Minibinder design against a Pseudomonadota sensor histidine kinase

The target is a sensor histidine kinase from Pseudomonadota, possibly a single domain of it: RQLIRKAPRKKEPVNINEAIREIVELVQGEARKCGALLAMQLAECLPSVEGDRVELQQVMLNLIINALEAMSGIDGLRQVHVSTGEADGGCVLVTVRDSGPGFGPNGADHAFTAFYTTKSTGLGMGLSICRSIIDAHRGRLWASECSPRGALVQFTLPRHHDVSSS

The starting minibinder is: QRRADGFSSAEDVNRRLLALVRRLFKNLRRLFFRAFAAVIDDDDDDDESEERARFLKKYWKKAKRQYRILKRRYRRQ

Folding the sequences together gives this model.
Amino acid sequence: RQLIRKAPRKKEPVNINEAIREIVELVQGEARKCGALLAMQLAECLPSVEGDRVELQQVMLNLIINALEAMSGIDGLRQVHVSTGEADGGCVLVTVRDSGPGFGPNGADHAFTAFYTTKSTGLGMGLSICRSIIDAHRGRLWASECSPRGALVQFTLPRHHDVSSS
Amino acid sequence: QRRADGFSSAEDVNRRLLALVRRLFKNLRRLFFRAFAAVIDDDDDDDESEERARFLKKYWKKAKRQYRILKRRYRRQ
């Protein structure tokens, strides 16, 4: 029910892989300072998506920063892995995985629903903002637990449909 | 031995990433001010509204600190 939605700006074809590469490049220094390994596995032939590049990059930055912060208290390996691929229906799928503690005993749904009533880390606010942006892009964002440990945040975006008829 | 002009030098990369940081922060600032205004304008002075305002202020302070760190990383002195 949280809906912080910017007024839509001009949407255009976005190369999501390039948008992600730029964000990963931006935050490599921060990951290194946190003792975390930040890695990518991006699909080679990924369709463009219709969207606002800056807003989608804001999502990626928030997700990676959330992952780094979630791992700040652990003693083991700290990894963030960002990947892209195609999902059913020709959508683009983006995945952010970390090796942190996950979402705790109440699971991922609790993190979204309790975000503004908890004083913990601000994690809920960041995920709610991300979900609002992805919803405005006609996508879906969700989170789940990763085996053997860690959090998994994923979102889909519809592919851009070229208007030219060839 | 001078810096070469025009090609993908470390300075060109830093300039590009600094511009990205500034675009991202500008976008985040707009989102924050809309969210904060909605909390204040919703406004009946109850405990839930005050808690949301405190949470948003805490989130914003943290975001500003993160932006400063990213900006310093890519700004030559």
């Amino acid at each position: 029910r949280q809906l912080i939605r910017k007024a839509p700006r001009k949407k255009e074809p976005v190369n999501i892989n390039e948008a992600i590469r730029e964000i990963v490049e931006l935050v490599q220094g921060e990951a290194r300072k946190c003792g975390a390994l930040l890695a990518m596995q991006l699909a080679e032939c990924l369709p463009s998506v219709e969207g606002d590049r800056v807003e989608l990059q804001q999502v990626m930055l928030n997700l990676i920063i959330n992952a780094l912060e979630a791992m700040s208290g652990i003693d083991g390996l700290r990894q963030v892995h960002v990947s892209t691929g195609e999902a059913d229906g020709g959508c683009v799928l983006v995945t952010v995985r970390d090796s942190g503690p996950g979402f705790g005993p109440n699971g991922a749904d609790h993190a979204f629903t309790a975000f503004y009533t908890t004083k913990s880390t601000g994690l809920g606010m960041g995920l709610s903002i991300c979900r609002s942006i992805i919803d405005a892009h006609r996508g879906r964002l969700w989170a789940s637990e990763c085996s053997p440990r860690g959090a998994l945040v994923q979102f889909t975006l519809p592919r851009h449909h070229d208007v030219s008829s060839s | 031995q001078r810096r070469a002009d025009g090609f993908s030098s470390a300075e060109d990369v830093n300039r590009r990433l600094l511009a990205l940081v500034r675009r991202l922060f500008k976008n985040l600032r707009r989102l924050f001010f809309r969210a904060f205004a909605a909390v204040i304008d919703d406004d009946d002075d109850d405990d839930e509204s005050e808690e949301r305002a405190r949470f948003l202020k805490k989130y914003w302070k943290k975001a500003k600190r993160q932006y400063r760190i990213l900006k310093r990383r890519y700004r030559r002195q």

All structures and outcomes here are computed, not measured, and each effect comes from comparing predicted interfaces.

The first mutant combines Asn27Gln and Ile69Thr, and it ranks far worse than the starting design. Asn27, in the binder's first helix, rests against the target's Val54, while Ile69, in the second helix, only grazes the target's Glu30. Glutamine keeps the amide but adds a carbon, and threonine is smaller and more polar than isoleucine. With both in place, the binder has no reliable position on the target. This mutant cannot separate the two swaps, and neither is kept.

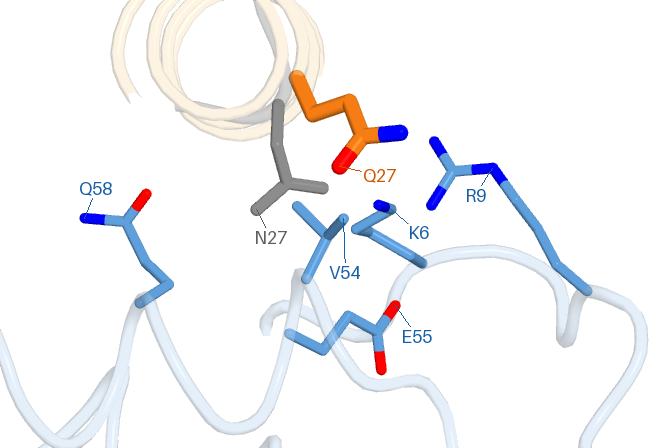
Asn27Gln overlaid on the earlier pose near target Val54, Glu55 and Gln58, with the old side chain in gray, the new one in orange and target residues in blue. The close-ups each come from a single predicted structure, whose polar contacts are dashed; the discussion ignores those that don't recur across predictions.

Arg34Asp with Tyr59Trp ranks better and becomes the parent sequence, the design on which further swaps are made. In the first helix, Arg34 brushes the target's Arg5, whereas Asp34 makes no lasting contact. In the second, Tyr59 lies against the target's Met125 and Ile129, and Trp59 keeps these partners. Elsewhere, binder Tyr67 gains a hydrogen bond to target Gln58 and settles against Leu61. The larger indole may cover the hydrophobic patch more fully, and removing an arginine near another arginine may ease repulsion, but neither swap can be credited alone.

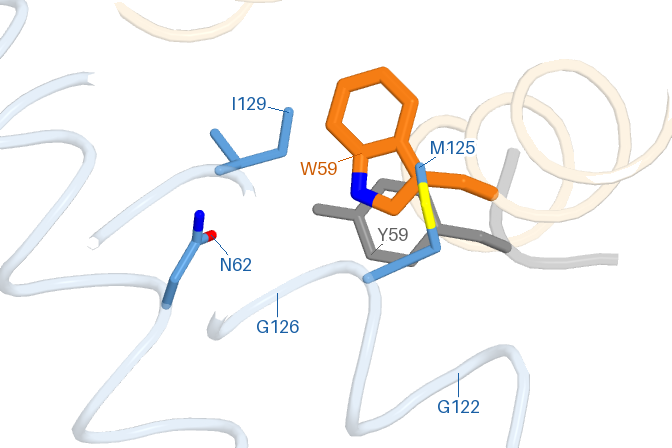
Tyr59Trp with target Asn62, Gly122, Met125, Gly126 and Ile129.

With Asn27Gln alone, the modelled interface deteriorates sharply. Where Asn27 meets the target's Val54, Gln27 leaves the prediction unable to place the binder with confidence. Since the amide chemistry is the same, length is the likely problem: the site may have room only for the shorter side chain. The parent sequence keeps Asn27.

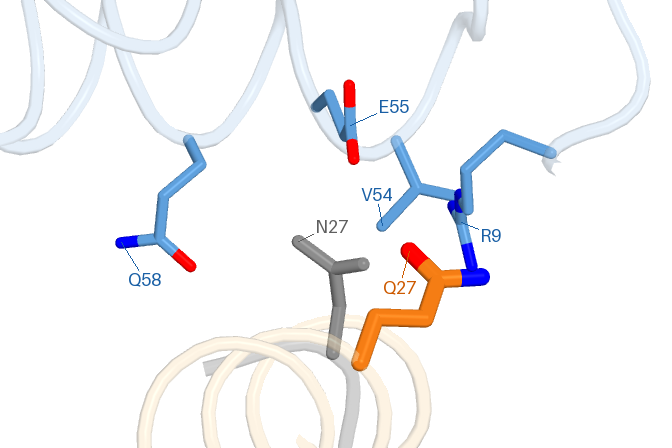
Asn27Gln overlaid on the earlier pose, beside target Arg9, Val54, Glu55 and Gln58.

Leu17Met paired with Asn27Gln underperforms in silico by a wide margin. Leu17, in the first helix, leans on the target's Glu25 and Leu26, and methionine replaces its branched side chain with a longer, more flexible one. No dependable binding arrangement emerges, and both swaps are dropped. Asn27Gln does this much damage by itself, so the result says little about methionine at 17.

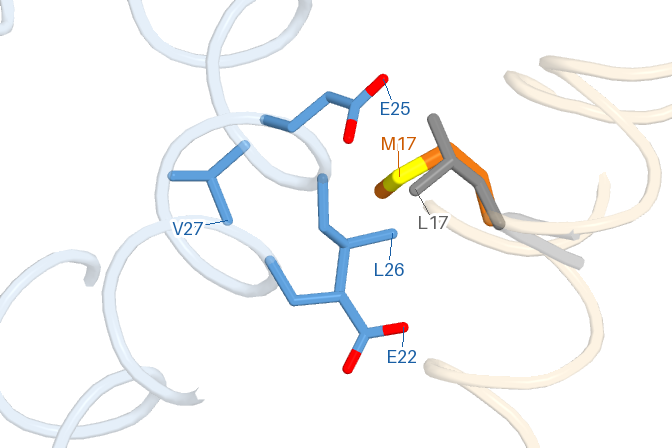
Leu17Met overlaid on the earlier pose, near target Glu22, Glu25, Leu26 and Val27.

The Asp41Met mutant ranks far below the parent sequence and is discarded. Neither aspartate nor methionine at this first-helix position touches the target consistently, so the contacts do not explain the loss. Asp41 begins a run of acidic residues in the binder, and trading its charge for a hydrophobic group might affect how the binder folds or sits, though that is speculation.

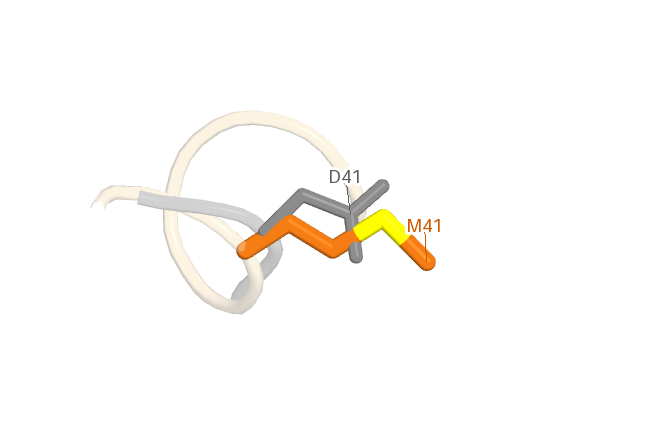
Asp41Met with the earlier binder overlaid on the new pose and no target residue near enough to be drawn.

When Leu20Phe and Lys62Leu are made together, the modelled interaction gets much weaker. Leu20, in the first helix, nestles against the target's Glu22 and Leu26. Lys62, in the second, forms a salt bridge with target Glu69 and touches Gly122. The mutant has no trustworthy placement and is not kept. A rigid phenyl ring may fit poorly in the leucine's space, and leucine at 62 cannot pair with a glutamate, so either swap could be responsible.

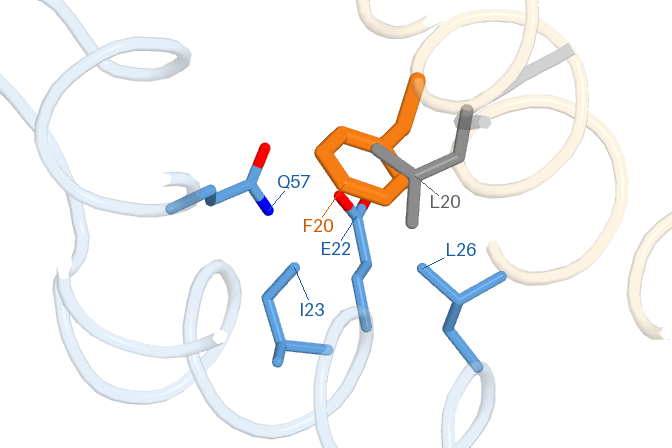
Leu20Phe among target Glu22, Ile23, Leu26 and Gln57.

Leu20His with Ala37Met also ranks far worse, leaving the parent sequence unchanged. Histidine puts a polar ring where Leu20 meets the target's Glu22 and Leu26, while methionine adds bulk at a first-helix position with no regular target partner. The binder's position becomes uncertain. Losing the leucine is the more obvious explanation, but Asp41Met shows that a swap away from the contacts can be costly too.

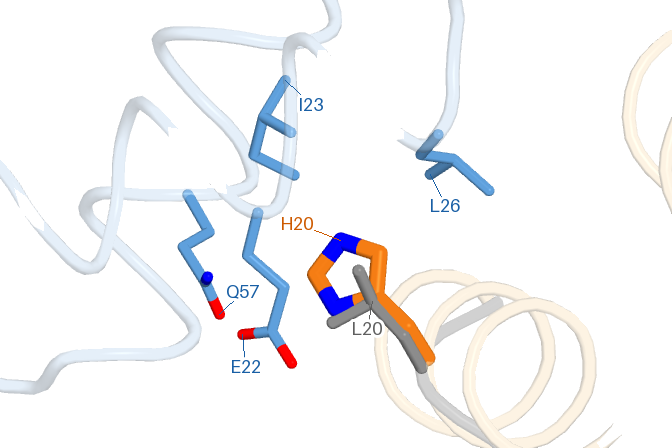
Leu20His overlaid on the earlier pose, with target Glu22, Ile23, Leu26 and Gln57.

Combining Val13Thr and Leu20Arg makes the modelled interface deteriorate severely, and neither swap is retained. Val13, early in the first helix, has only glancing contact with the target's Glu25, and threonine is similar in size but polar. Arginine at 20 could in principle pair with target Glu22, yet the prediction finds no convincing complex. Phenylalanine, histidine and arginine at 20 all accompany large losses, which suggests that the spot beside target Leu26 prefers a compact aliphatic side chain. Each comes with a second swap, so this remains an inference.

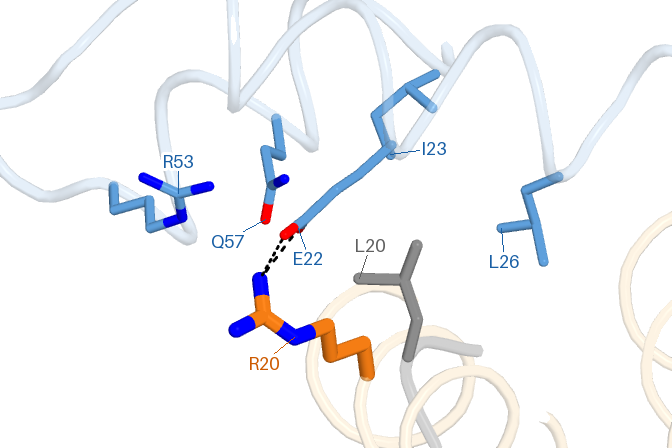
Leu20Arg with target Glu22, Ile23, Leu26, Arg53 and Gln57.

Leu31Ser, a single swap, heavily underperforms the parent sequence in silico and is rejected. Leu31, in the first helix, only skims the target's Glu55 and Ile133, yet with serine there the binder cannot be placed reliably. Such light contact does not fully account for so large an effect. Leucine may supply hydrophobic cover near Ile133 or support the binder's own fold, and serine, which is small, polar and less suited to helices, would do both poorly.

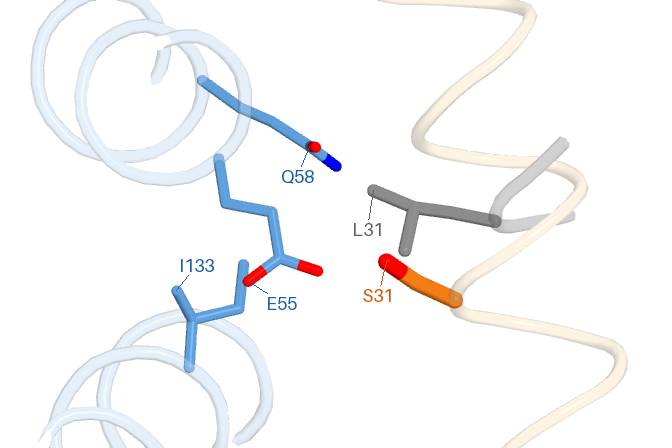
Leu31Ser near target Glu55, Gln58 and Ile133.

For Trp59Met with Ile69Asp, the modelled interaction is far weaker, so the parent sequence stays. Trp59 covers the target's Met125 and Ile129, and methionine, although hydrophobic, lacks its broad, flat face. Ile69 lies just within reach of target Glu30, where an aspartate would bring like charges together. The mutant has no well-defined position on the target, and the loss could come from reduced packing, repulsion or both.

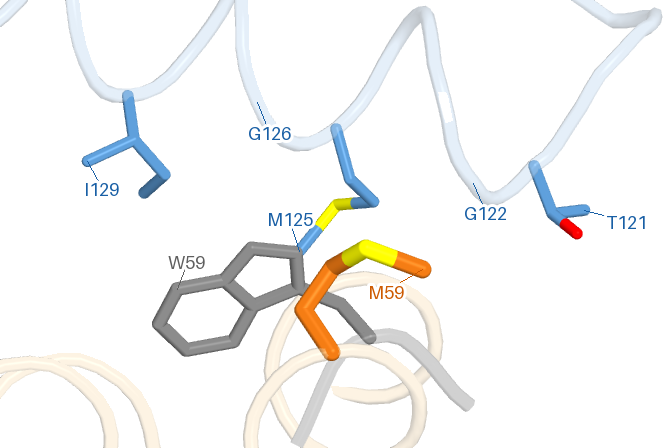
Trp59Met overlaid on the earlier pose, facing target Thr121, Gly122, Met125, Gly126 and Ile129.

Arg52Ala ranks about level with the parent sequence. Arg52, in the second helix, has no persistent target contact in this background, and Ala52 makes only faint contact with Phe115 in a target loop. The long, charged side chain therefore seems to contribute little here. With nothing gained, Arg52 stays.

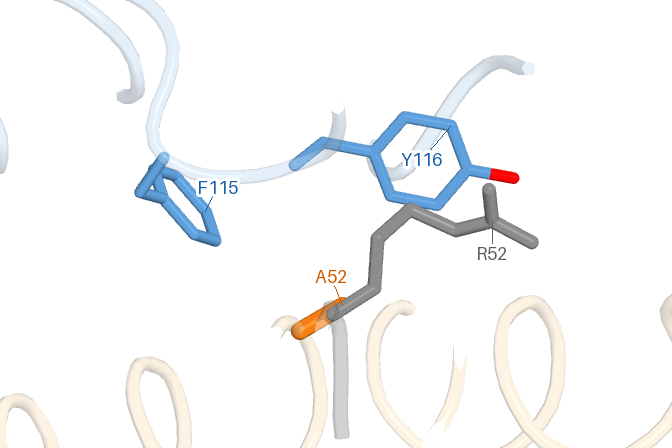
Arg52Ala beside target Phe115 and Tyr116.

Leu28Ala together with Ala35Thr outperforms the parent sequence in silico, and both swaps are carried forward. Both are in the first helix. Leu28 presses against the target's Gln58, which Ala28 merely brushes. Ala35 has no regular partner, whereas Thr35 lightly touches target Leu3. A smaller side chain may sit more comfortably next to the polar Gln58, or the threonine may add a useful edge contact. Their contributions cannot be separated, but the design evidently does not need leucine at 28.

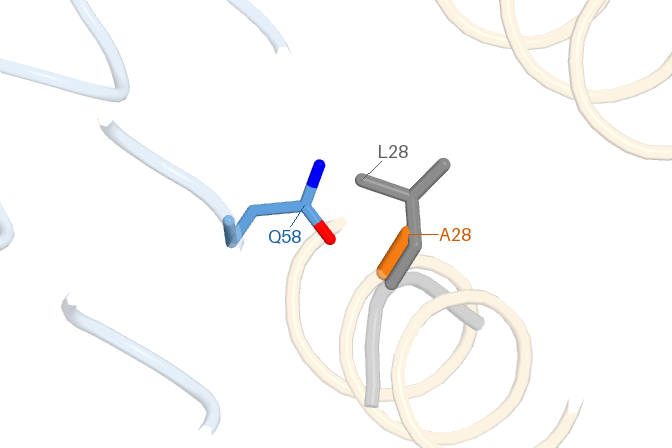
Leu28Ala next to target Gln58.

The modelled interface improves with Phe55Ala, which joins the parent sequence. Phe55, in the second helix, lies against the target's Thr118, Thr121 and Met125, and Ala55 retains only the contact with Met125. Binder Leu70 also loses its contact with target Leu61. The gain is thus not explained by any added contact. One possibility is that the phenyl ring crowds the target loop around Thr121, and that alanine lets the helix settle more easily.

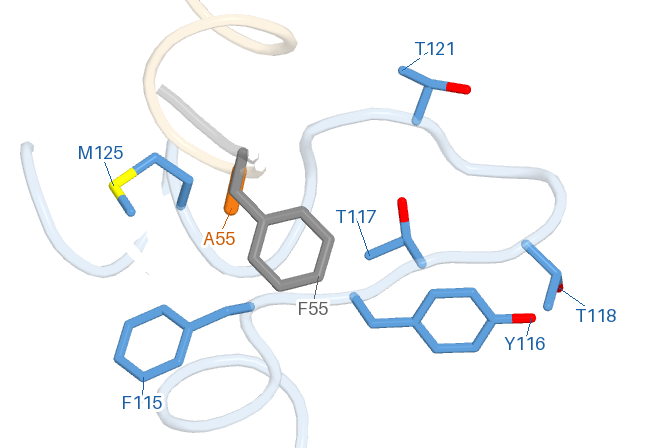
Phe55Ala with target Phe115, Tyr116, Thr117, Thr118, Thr121 and Met125.

On this updated parent sequence, Asn27Gln plus Ala63Gln ranks much worse and is set aside. Asn27 still rests on the target's Val54, while Ala63, in the second helix, makes no sustained target contact. With both glutamines, the prediction does not settle on a credible complex. The earlier result for Asn27Gln alone could account for this, so the effect of enlarging residue 63 is unknown.

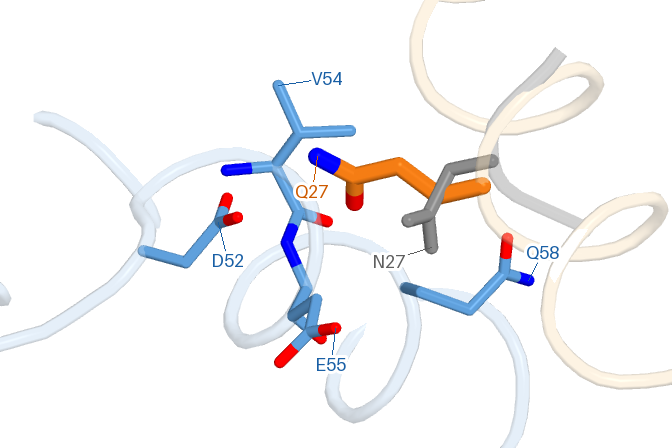
Asn27Gln overlaid on the earlier pose, near target Asp52, Val54, Glu55 and Gln58.

Leu17Met and Asn27Gln, now in the background containing Ala28, Thr35 and Ala55, again make the modelled interaction much weaker. In the parent sequence, Leu17 still meets the target's Glu25 and Leu26, and Asn27 meets Val54, but the mutant's placement is unreliable. Shrinking the neighbouring residue 28 does not rescue this pair, and neither swap is adopted.

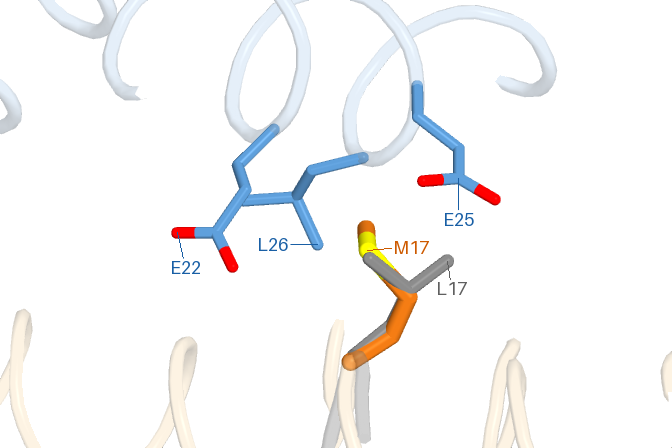
Leu17Met overlaid on the earlier pose, with target Glu22, Glu25 and Leu26.

A mutant carrying Asn27Gln and Arg52Ala underperforms badly in silico and is not kept. In this parent sequence, Arg52 lies against the target's Phe115, and Asn27 against Val54. After the swaps, the binder has no dependable position. Arg52Ala was neutral in an earlier background, which points to Gln27 as the likelier cause, although losing the Phe115 contact could add to the effect.

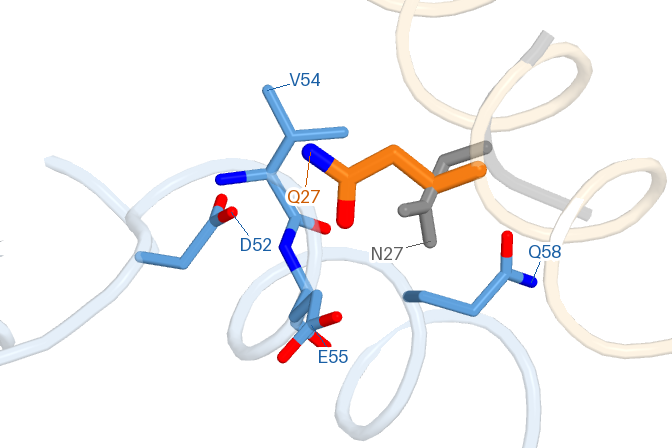
Asn27Gln overlaid on the earlier pose, beside target Asp52, Val54, Glu55 and Gln58.

The best design overall carries Leu28Ala, Arg34Asp, Ala35Thr, Phe55Ala and Tyr59Trp. It ranks far better than the starting design, and its interface is predicted with confidence. Its sequence is: QRRADGFSSAEDVNRRLLALVRRLFKNARRLFFDTFAAVIDDDDDDDESEERARALKKWWKKAKRQYRILKRRYRRQ

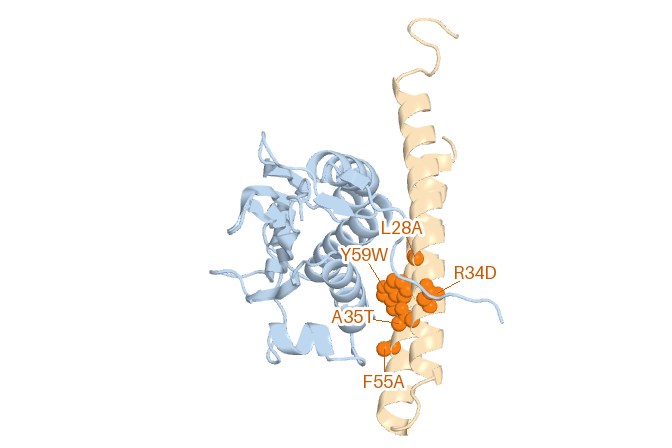
The whole final complex, with the target in pale blue, the binder in pale orange and side chains that differ from the start as orange spheres.

The predictions favor a binder that lays two helices over the target's hydrophobic patches and adds polar contacts around them. Target Leu26 is met by the binder's aliphatic Leu17, Leu20, Val21 and Leu70 and by Tyr74, which also hydrogen bonds to its backbone. Target Met125 takes binder Ala55, Leu56 and Trp59, with the large aromatic at 59 also reaching Ile129. Between these patches, binder Leu24 lies against target Gln57 and Gln58, and Tyr67 hydrogen bonds to Gln58 while resting on Leu61. Positive side chains complement the target's glutamates: binder Arg16 pairs with Glu25, Arg30 with Glu55, Lys62 with Glu69 and Arg73 with Glu30. Many of these positions are never varied alone, so their roles are read from the modelled structure.

The clearest preferences come from single swaps. The predictions favor the short Asn27 over glutamine beside target Val54, hydrophobic Leu31 over serine near target Ile133, alanine over phenylalanine at 55, and aspartate over methionine at 41, even though that position is away from the target. Alanine also works at 28, and 52 tolerates it in one background. On the weaker evidence of paired swaps, the predictions disfavor rings or arginine at 20, methionine at 59, loss of the lysine at 62, and polar or acidic residues at 69.